The target was a head-tail connector protein from Christensenella.

Target sequence: MADVTEPVTLAEAKLHLRINPGDTSEDSLIKDLITAAREFCENYTGKELVGENVVVPKTVKQALLLLIAHWYNNREAVVAANVVPRKVELTVRTLLNQHKGWWF

Starting binder: SEHEETLAINYRALAEVRAELRALGADAEDEEEDAEADEGLPEDIRTPRFLIRTLRRFIREERAAAQ

Backbone model:
């Protein structure tokens, strides 16, 4: 199940969303959004963002938090986690591209 | 430094969102940090305002961490 250590913790996501730590009513939803954001960024970059030796850069964490907040505020998008508005995608791309070294 | 690199990328993203807003004939002046001010606005306005607000928060947090 969820044995991986996500790059964004539930507490960090709730802080970013301005949700009281003691309000657990949406924890299941937020955990799903954390996973969806990680998978979106992994698919986009082609790099794994979880694992014992993975170090997630700050702007990648920022991209994850931005996606989580976007989907949290637009909950219809949760059903289609890979669907983001073009403006959101462009901003996410800018945050992710700091590590755009190409491997050959 | 990592702080400087992060801030540079944050400011670049912010500038890109503001430029898109201006190209649509909207002025991206200072926005309220309160998301409730966005209620009822069309998506074409809400999304850029959300992005600007979020990026400004990232910039503030990164500047604070650099001190």
């Amino acid at each position: 199940m969820a044995d991986v250590t996500e790059p964004v913790t539930l507490a960090e996501a709730k802080l970013h969303l301005r949700i009281n730590p003691g309000d657990t009513s949406e924890d299941s939803l937020i955990k799903d959004l954390i996973t969806a954001a990680r998978e979106f960024c992994e698919n986009y970059t082609g790099k794994e963002l979880v694992g014992e030796n993975v170090v997630v850069p700050k702007t990648v964490k920022q991209a994850l938090l931005l996606l989580i907040a976007h989907w949290y505020n637009n909950r219809e998008a949760v059903v289609a986690a890979n669907v983001v508005p073009r403006k959101v995608e462009l901003t996410v791309r800018t945050l992710l591209n700091q590590h755009k070294g190409w491997w050959f | 430094s990592e702080h400087e690199e992060t801030l540079a990328i944050n400011y670049r993203a912010l500038a890109e969102v503001r430029a898109e807003l201006r190209a649509l004939g909207a002025d991206a002046e200072d926005e309220e940090e309160d998301a409730e001010a966005d209620e009822g606005l069309p998506e074409d306005i809400r999304t850029p305002r959300f992005l600007i607000r979020t990026l400004r928060r990232f910039i503030r947090e990164e500047r604070a961490a650099a001190q």

All the structures and effects described here came from a prediction model, not from measurement, and real binding may differ.

We began with F58I, in the binder's second helix, where Phe58 lay against the target's His16, Gln62 and Leu65. The variant was predicted to lose a great deal of affinity. The model could no longer place the binder reliably, perhaps because a short, branched isoleucine could not cover the surface that the flat ring had.

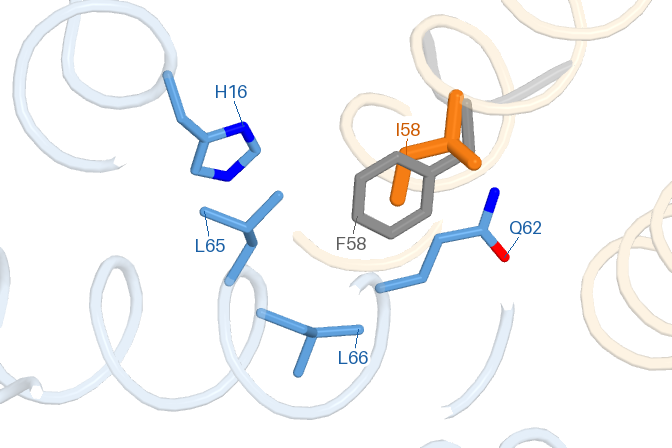
F58I overlaid on the earlier pose by target His16, Gln62, Leu65 and Leu66, with the old side chain gray, the new one orange and target residues blue. These views use one predicted model apiece and draw its polar contacts as dashes; the text counts only contacts that most of the models share.

F58W replaced the same ring, with the same three neighbors, and was predicted to be detrimental to binding. Tryptophan kept those contacts and added target Leu66, but binder Leu55 lost target Thr91, and binder Arg57 lost its packing and backbone hydrogen bond with target His16. The larger ring probably nudged the helix out of place.

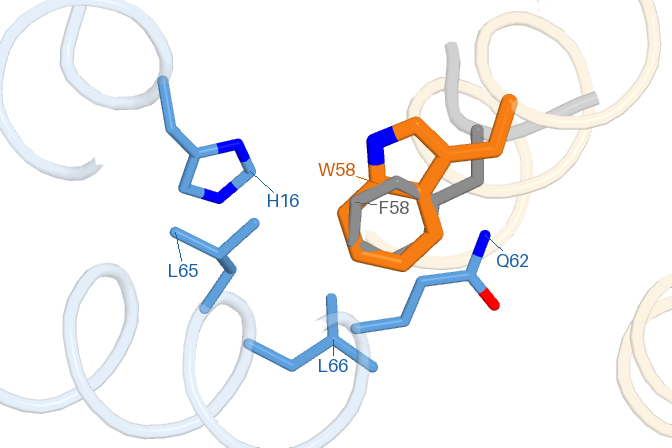
F58W beside target His16, Gln62, Leu65 and Leu66.

R46F/F58I changed the ring again, together with binder Arg46, which only grazed target Asn74. The computed change in binding was a large decrease, and no dependable complex emerged. F58I had done as much alone, so all we learned about R46F was that it offered no rescue.

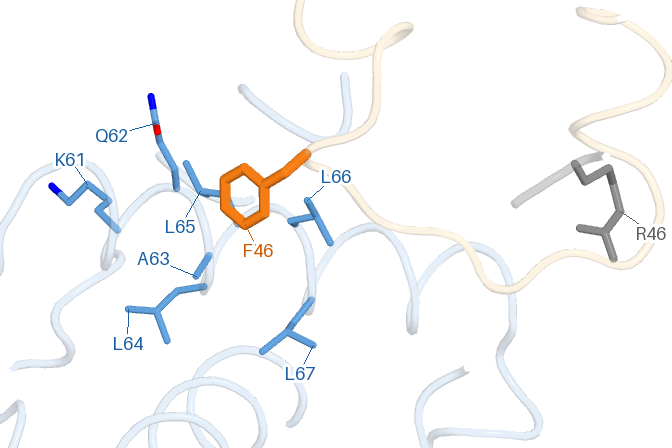
R46F overlaid on the earlier pose, with target residues Lys61 through Leu67.

F50Q altered another phenylalanine of the second helix, one resting on target Leu66, Ala69 and His70. The predicted verdict was strongly unfavorable. The binder's position became uncertain, and a flexible, polar amide was presumably a poor cover for this largely nonpolar patch.

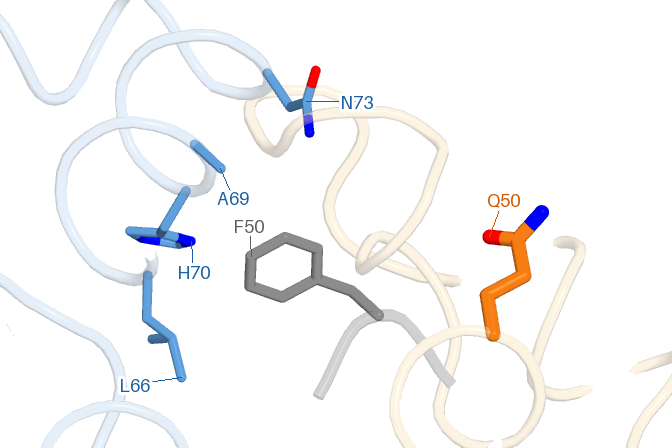
F50Q overlaid on the earlier pose near target Leu66, Ala69, His70 and Asn73.

E2A took us to the start of the first helix, where binder Glu2 brushed target Lys58. By the model, it probably impaired binding severely, leaving no convincing arrangement of the chains. So faint a contact hardly explained that, though a negative charge near the lysine may have mattered.

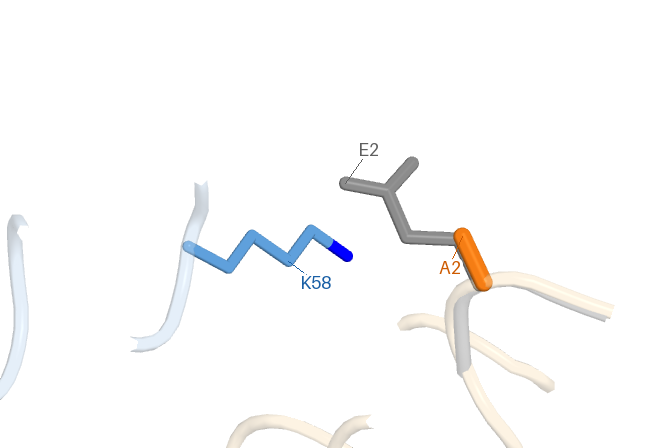
E2A overlaid on the earlier pose near target Lys58.

E2Q/I9Q changed that glutamate along with binder Ile9, which nestled among target Thr59, Thr94, Leu95 and Gln98. Predicted affinity fell sharply, and again the binder found no settled position. Losing the charge or making a packed side chain polar could each have been responsible.

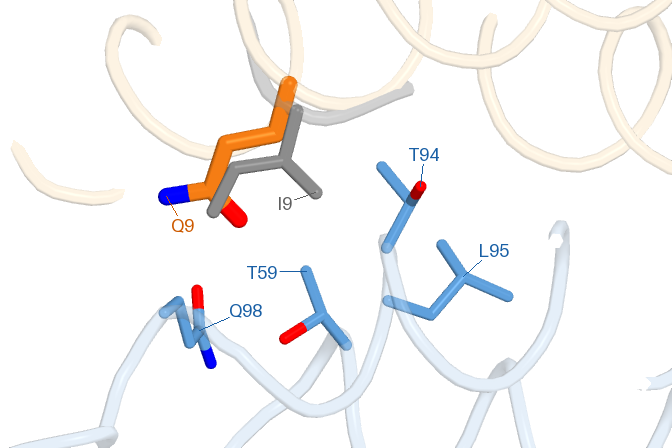
I9Q overlaid on the earlier pose among target Thr59, Thr94, Leu95 and Gln98.

In T6Q, the residue replaced was a first-helix threonine lying against target Lys58 and Thr59. This variant was expected to lose much of its affinity. With no trustworthy complex to inspect, we could only suspect that glutamine was too long for a spot suited to something compact.

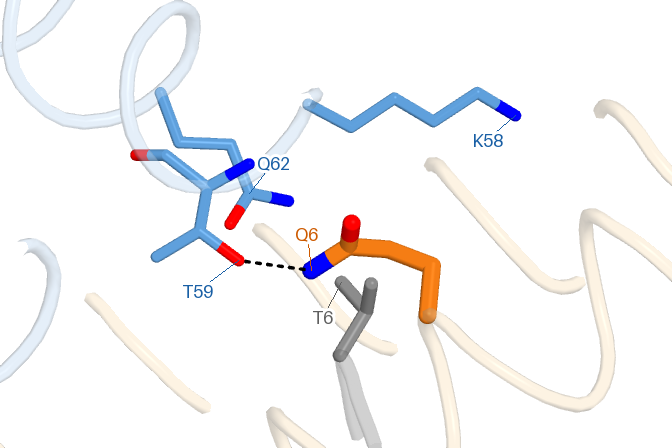
T6Q near target Lys58, Thr59 and Gln62.

L51N concerned a second-helix leucine surrounded by target Leu66, Lys87, Val88 and Thr91. The mutation was predicted to be highly detrimental, and the model lost its hold on the binding mode. A short polar side chain likely left this greasy hollow poorly filled.

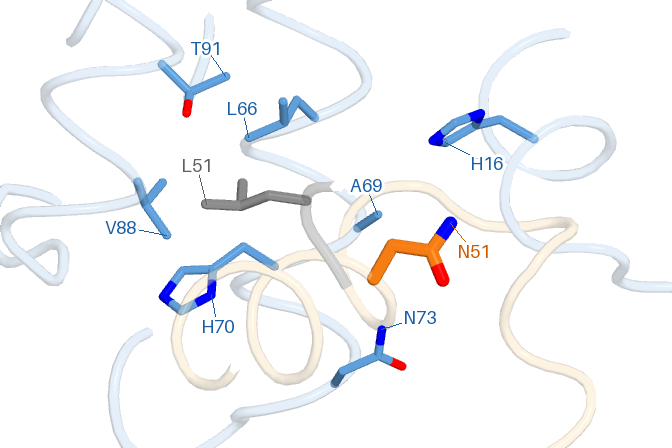
L51N overlaid on the earlier pose, with target residues including Leu66, Val88 and Thr91.

L51M started from the same leucine and its four partners. The computed change in binding was essentially nil. Methionine touched only target Val88 and Thr91, and binder Phe50 slipped off target Leu66, yet staying hydrophobic was apparently enough. The starting design remained the incumbent.

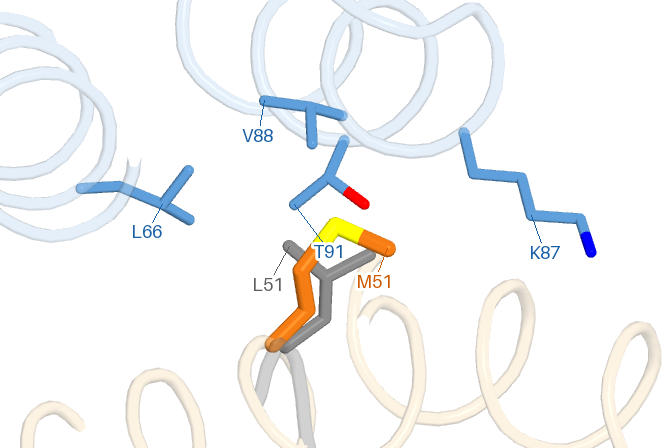
L51M among target Leu66, Lys87, Val88 and Thr91.

A28P lay in the loop between the binder's helices, where Ala28 had no lasting contact with the target. The predicted verdict was favorable, and this design became the incumbent. Proline made no lasting contact either, so the interface did not explain the gain. Its ring restricts the backbone and may have steadied the loop.

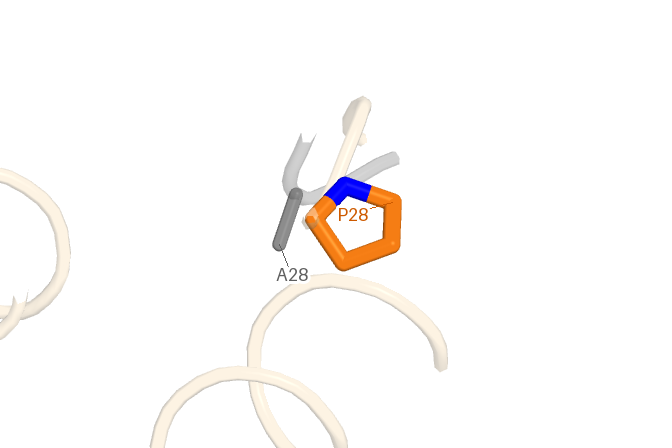
A28P, with no target residue near enough to draw.

On that background came Y11N, at a first-helix tyrosine with no regular partner on the target. It probably made no difference to modelled binding, and it was not kept. Asparagine also stayed clear of the target, which may be why so different a side chain was tolerated.

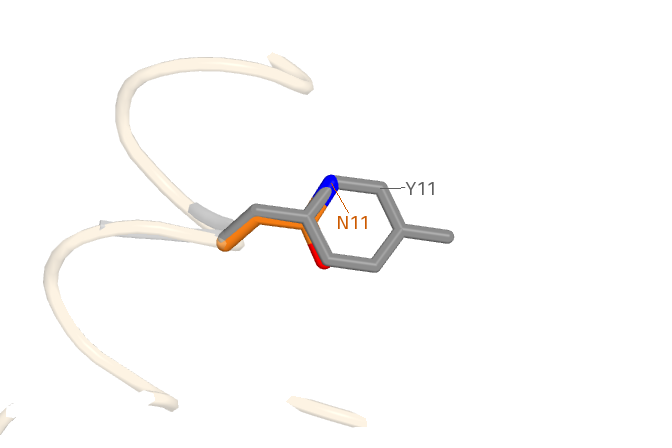
Y11N, with no target residue in drawing range.

E2D/P48D changed both helices: binder Glu2 had skimmed target Lys58, and binder Pro48 had leaned on target Lys87. Predicted affinity increased, and the pair joined A28P in a new incumbent. Each aspartate packed against its lysine and formed a salt bridge with it. Binder His3 also gained a hydrogen bond to target Lys58, and binder Thr47 came to rest on target Lys87. Charge pairing was the likely reason, though neither mutation was tested alone.

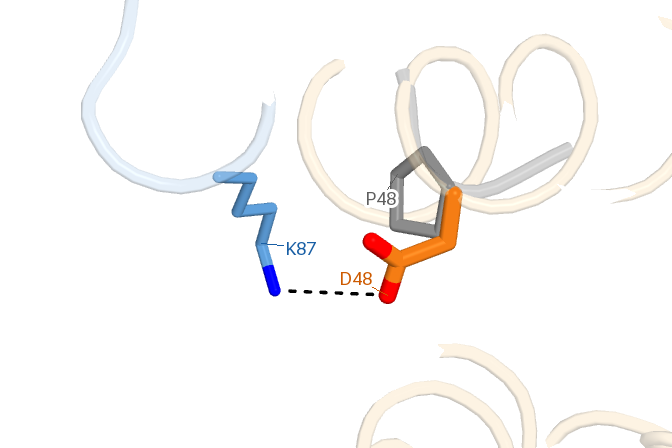
P48D beside target Lys87.

E16D shortened a first-helix glutamate that hydrogen-bonded to target Thr94. The variant was predicted to keep about the incumbent's affinity and was not carried forward. Aspartate hardly reached the threonine, suggesting that the bond had contributed little.

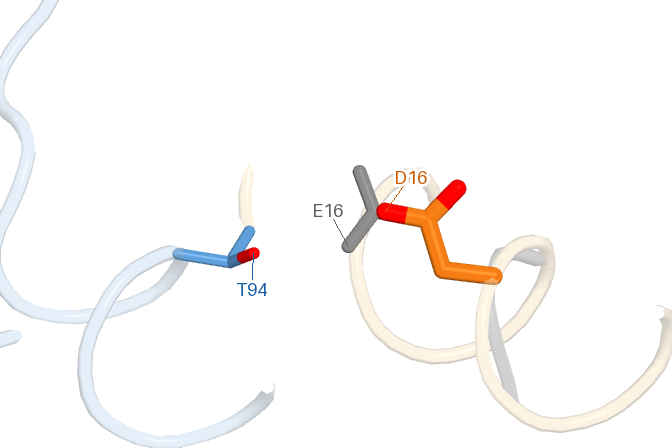
E16D beside target Thr94.

N10Q/L51I combined mutations at binder Asn10, hydrogen-bonded to target Gln62, and binder Leu51, seated among target Leu66, Lys87, Val88 and Thr91. Together they were predicted to be very detrimental. Glutamine kept the hydrogen bond, but isoleucine lost Leu66. Binder His3 also lost its bond to target Lys58, and binder Thr6 left target Thr59. The longer amide may have shifted the first helix, or the branched isoleucine may have fitted badly; we could not separate the two.

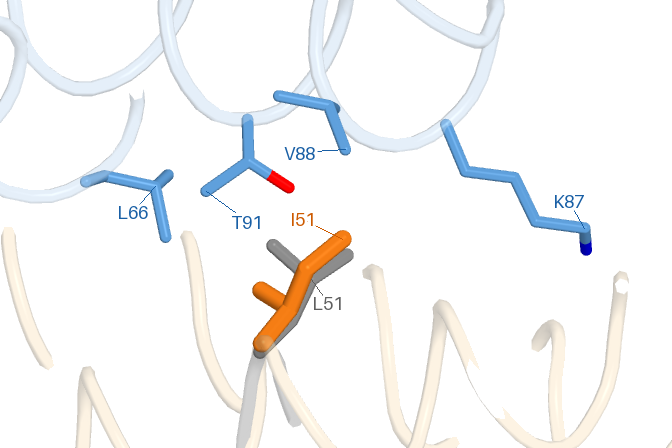
L51I among target Leu66, Lys87, Val88 and Thr91.

I9F replaced the isoleucine that, in the incumbent, touched target Thr59, Leu95 and Gln98. The computed change in binding was a decrease. Phenylalanine lay against target Asn97 and Gln98, giving up Thr59 and Leu95. The ring seemed too bulky for the original niche and settled on more polar neighbors.

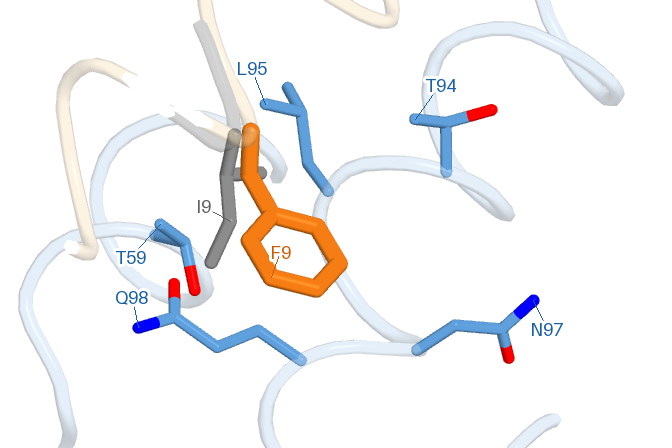
I9F near target Thr59, Thr94, Leu95, Asn97 and Gln98.

N10D returned to the asparagine bonded to target Gln62. The predicted verdict was heavily unfavorable, and the model offered no reliable placement. Aspartate is nearly the same size, so the likely cost was losing a hydrogen-bond donor or bringing a charge into the interface.

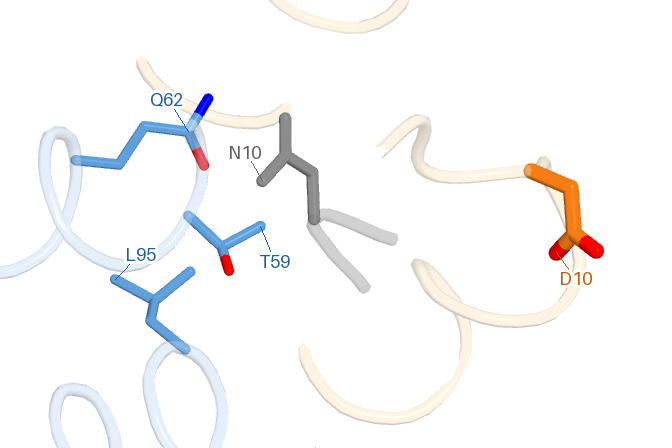
N10D overlaid on the earlier pose near target Thr59, Gln62 and Leu95.

D44N/F58L changed binder Asp44, which lay against target Lys87, and binder Phe58, still on target His16, Gln62 and Leu65. In the model, the pair probably impaired binding severely, and no credible complex formed. Losing the ring echoed F58I, but removing an acid beside the lysine could also have contributed.

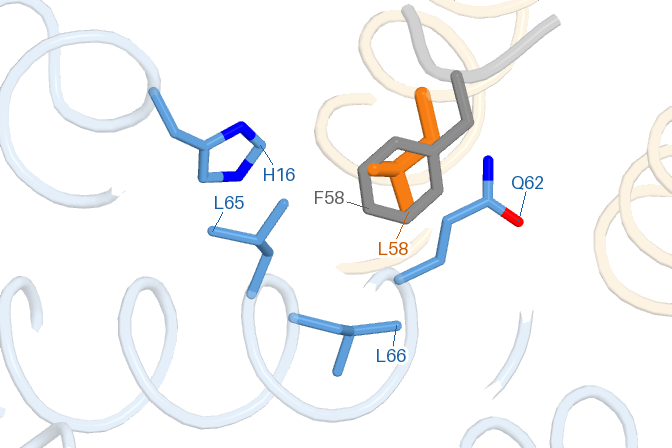
F58L near target His16, Gln62, Leu65 and Leu66.

The best design overall was therefore E2D/A28P/P48D, with a confidently modelled interface and better predicted binding than the start.

Its sequence: SDHEETLAINYRALAEVRAELRALGADPEDEEEDAEADEGLPEDIRTDRFLIRTLRRFIREERAAAQ

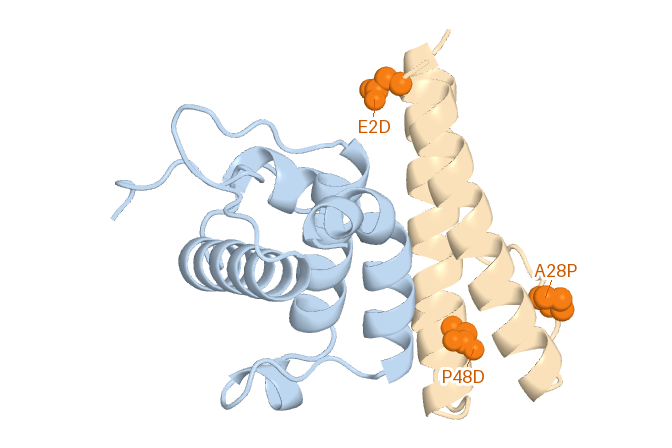
The whole final complex, target pale blue and binder pale orange, with side chains that differ from the start as orange spheres.

So what did this target want? The predictions favored two helices with closely fitted nonpolar side chains. On the binder, that meant Phe58 against target His16, Gln62 and Leu65, Phe50 over target Ala69 and His70, leucine or methionine at position 51 by target Val88 and Thr91, and Ile9 against target Thr59 and Leu95. They also favored a compact Thr6, and a neutral Asn10 bonded to target Gln62.

Around that core, the model preferred acids facing the target's lysines, with Asp2 at Lys58 and Asp48 at Lys87 adopted as a pair, and it preferred proline at loop position 28. Binder positions 11 and 16 tolerated the mutations tried. The predictions argued against polar replacements at binder positions 50 and 51, larger side chains at 6, 9 and 58, losing the ring at 58, an acid at 10, and losing the acid at 2.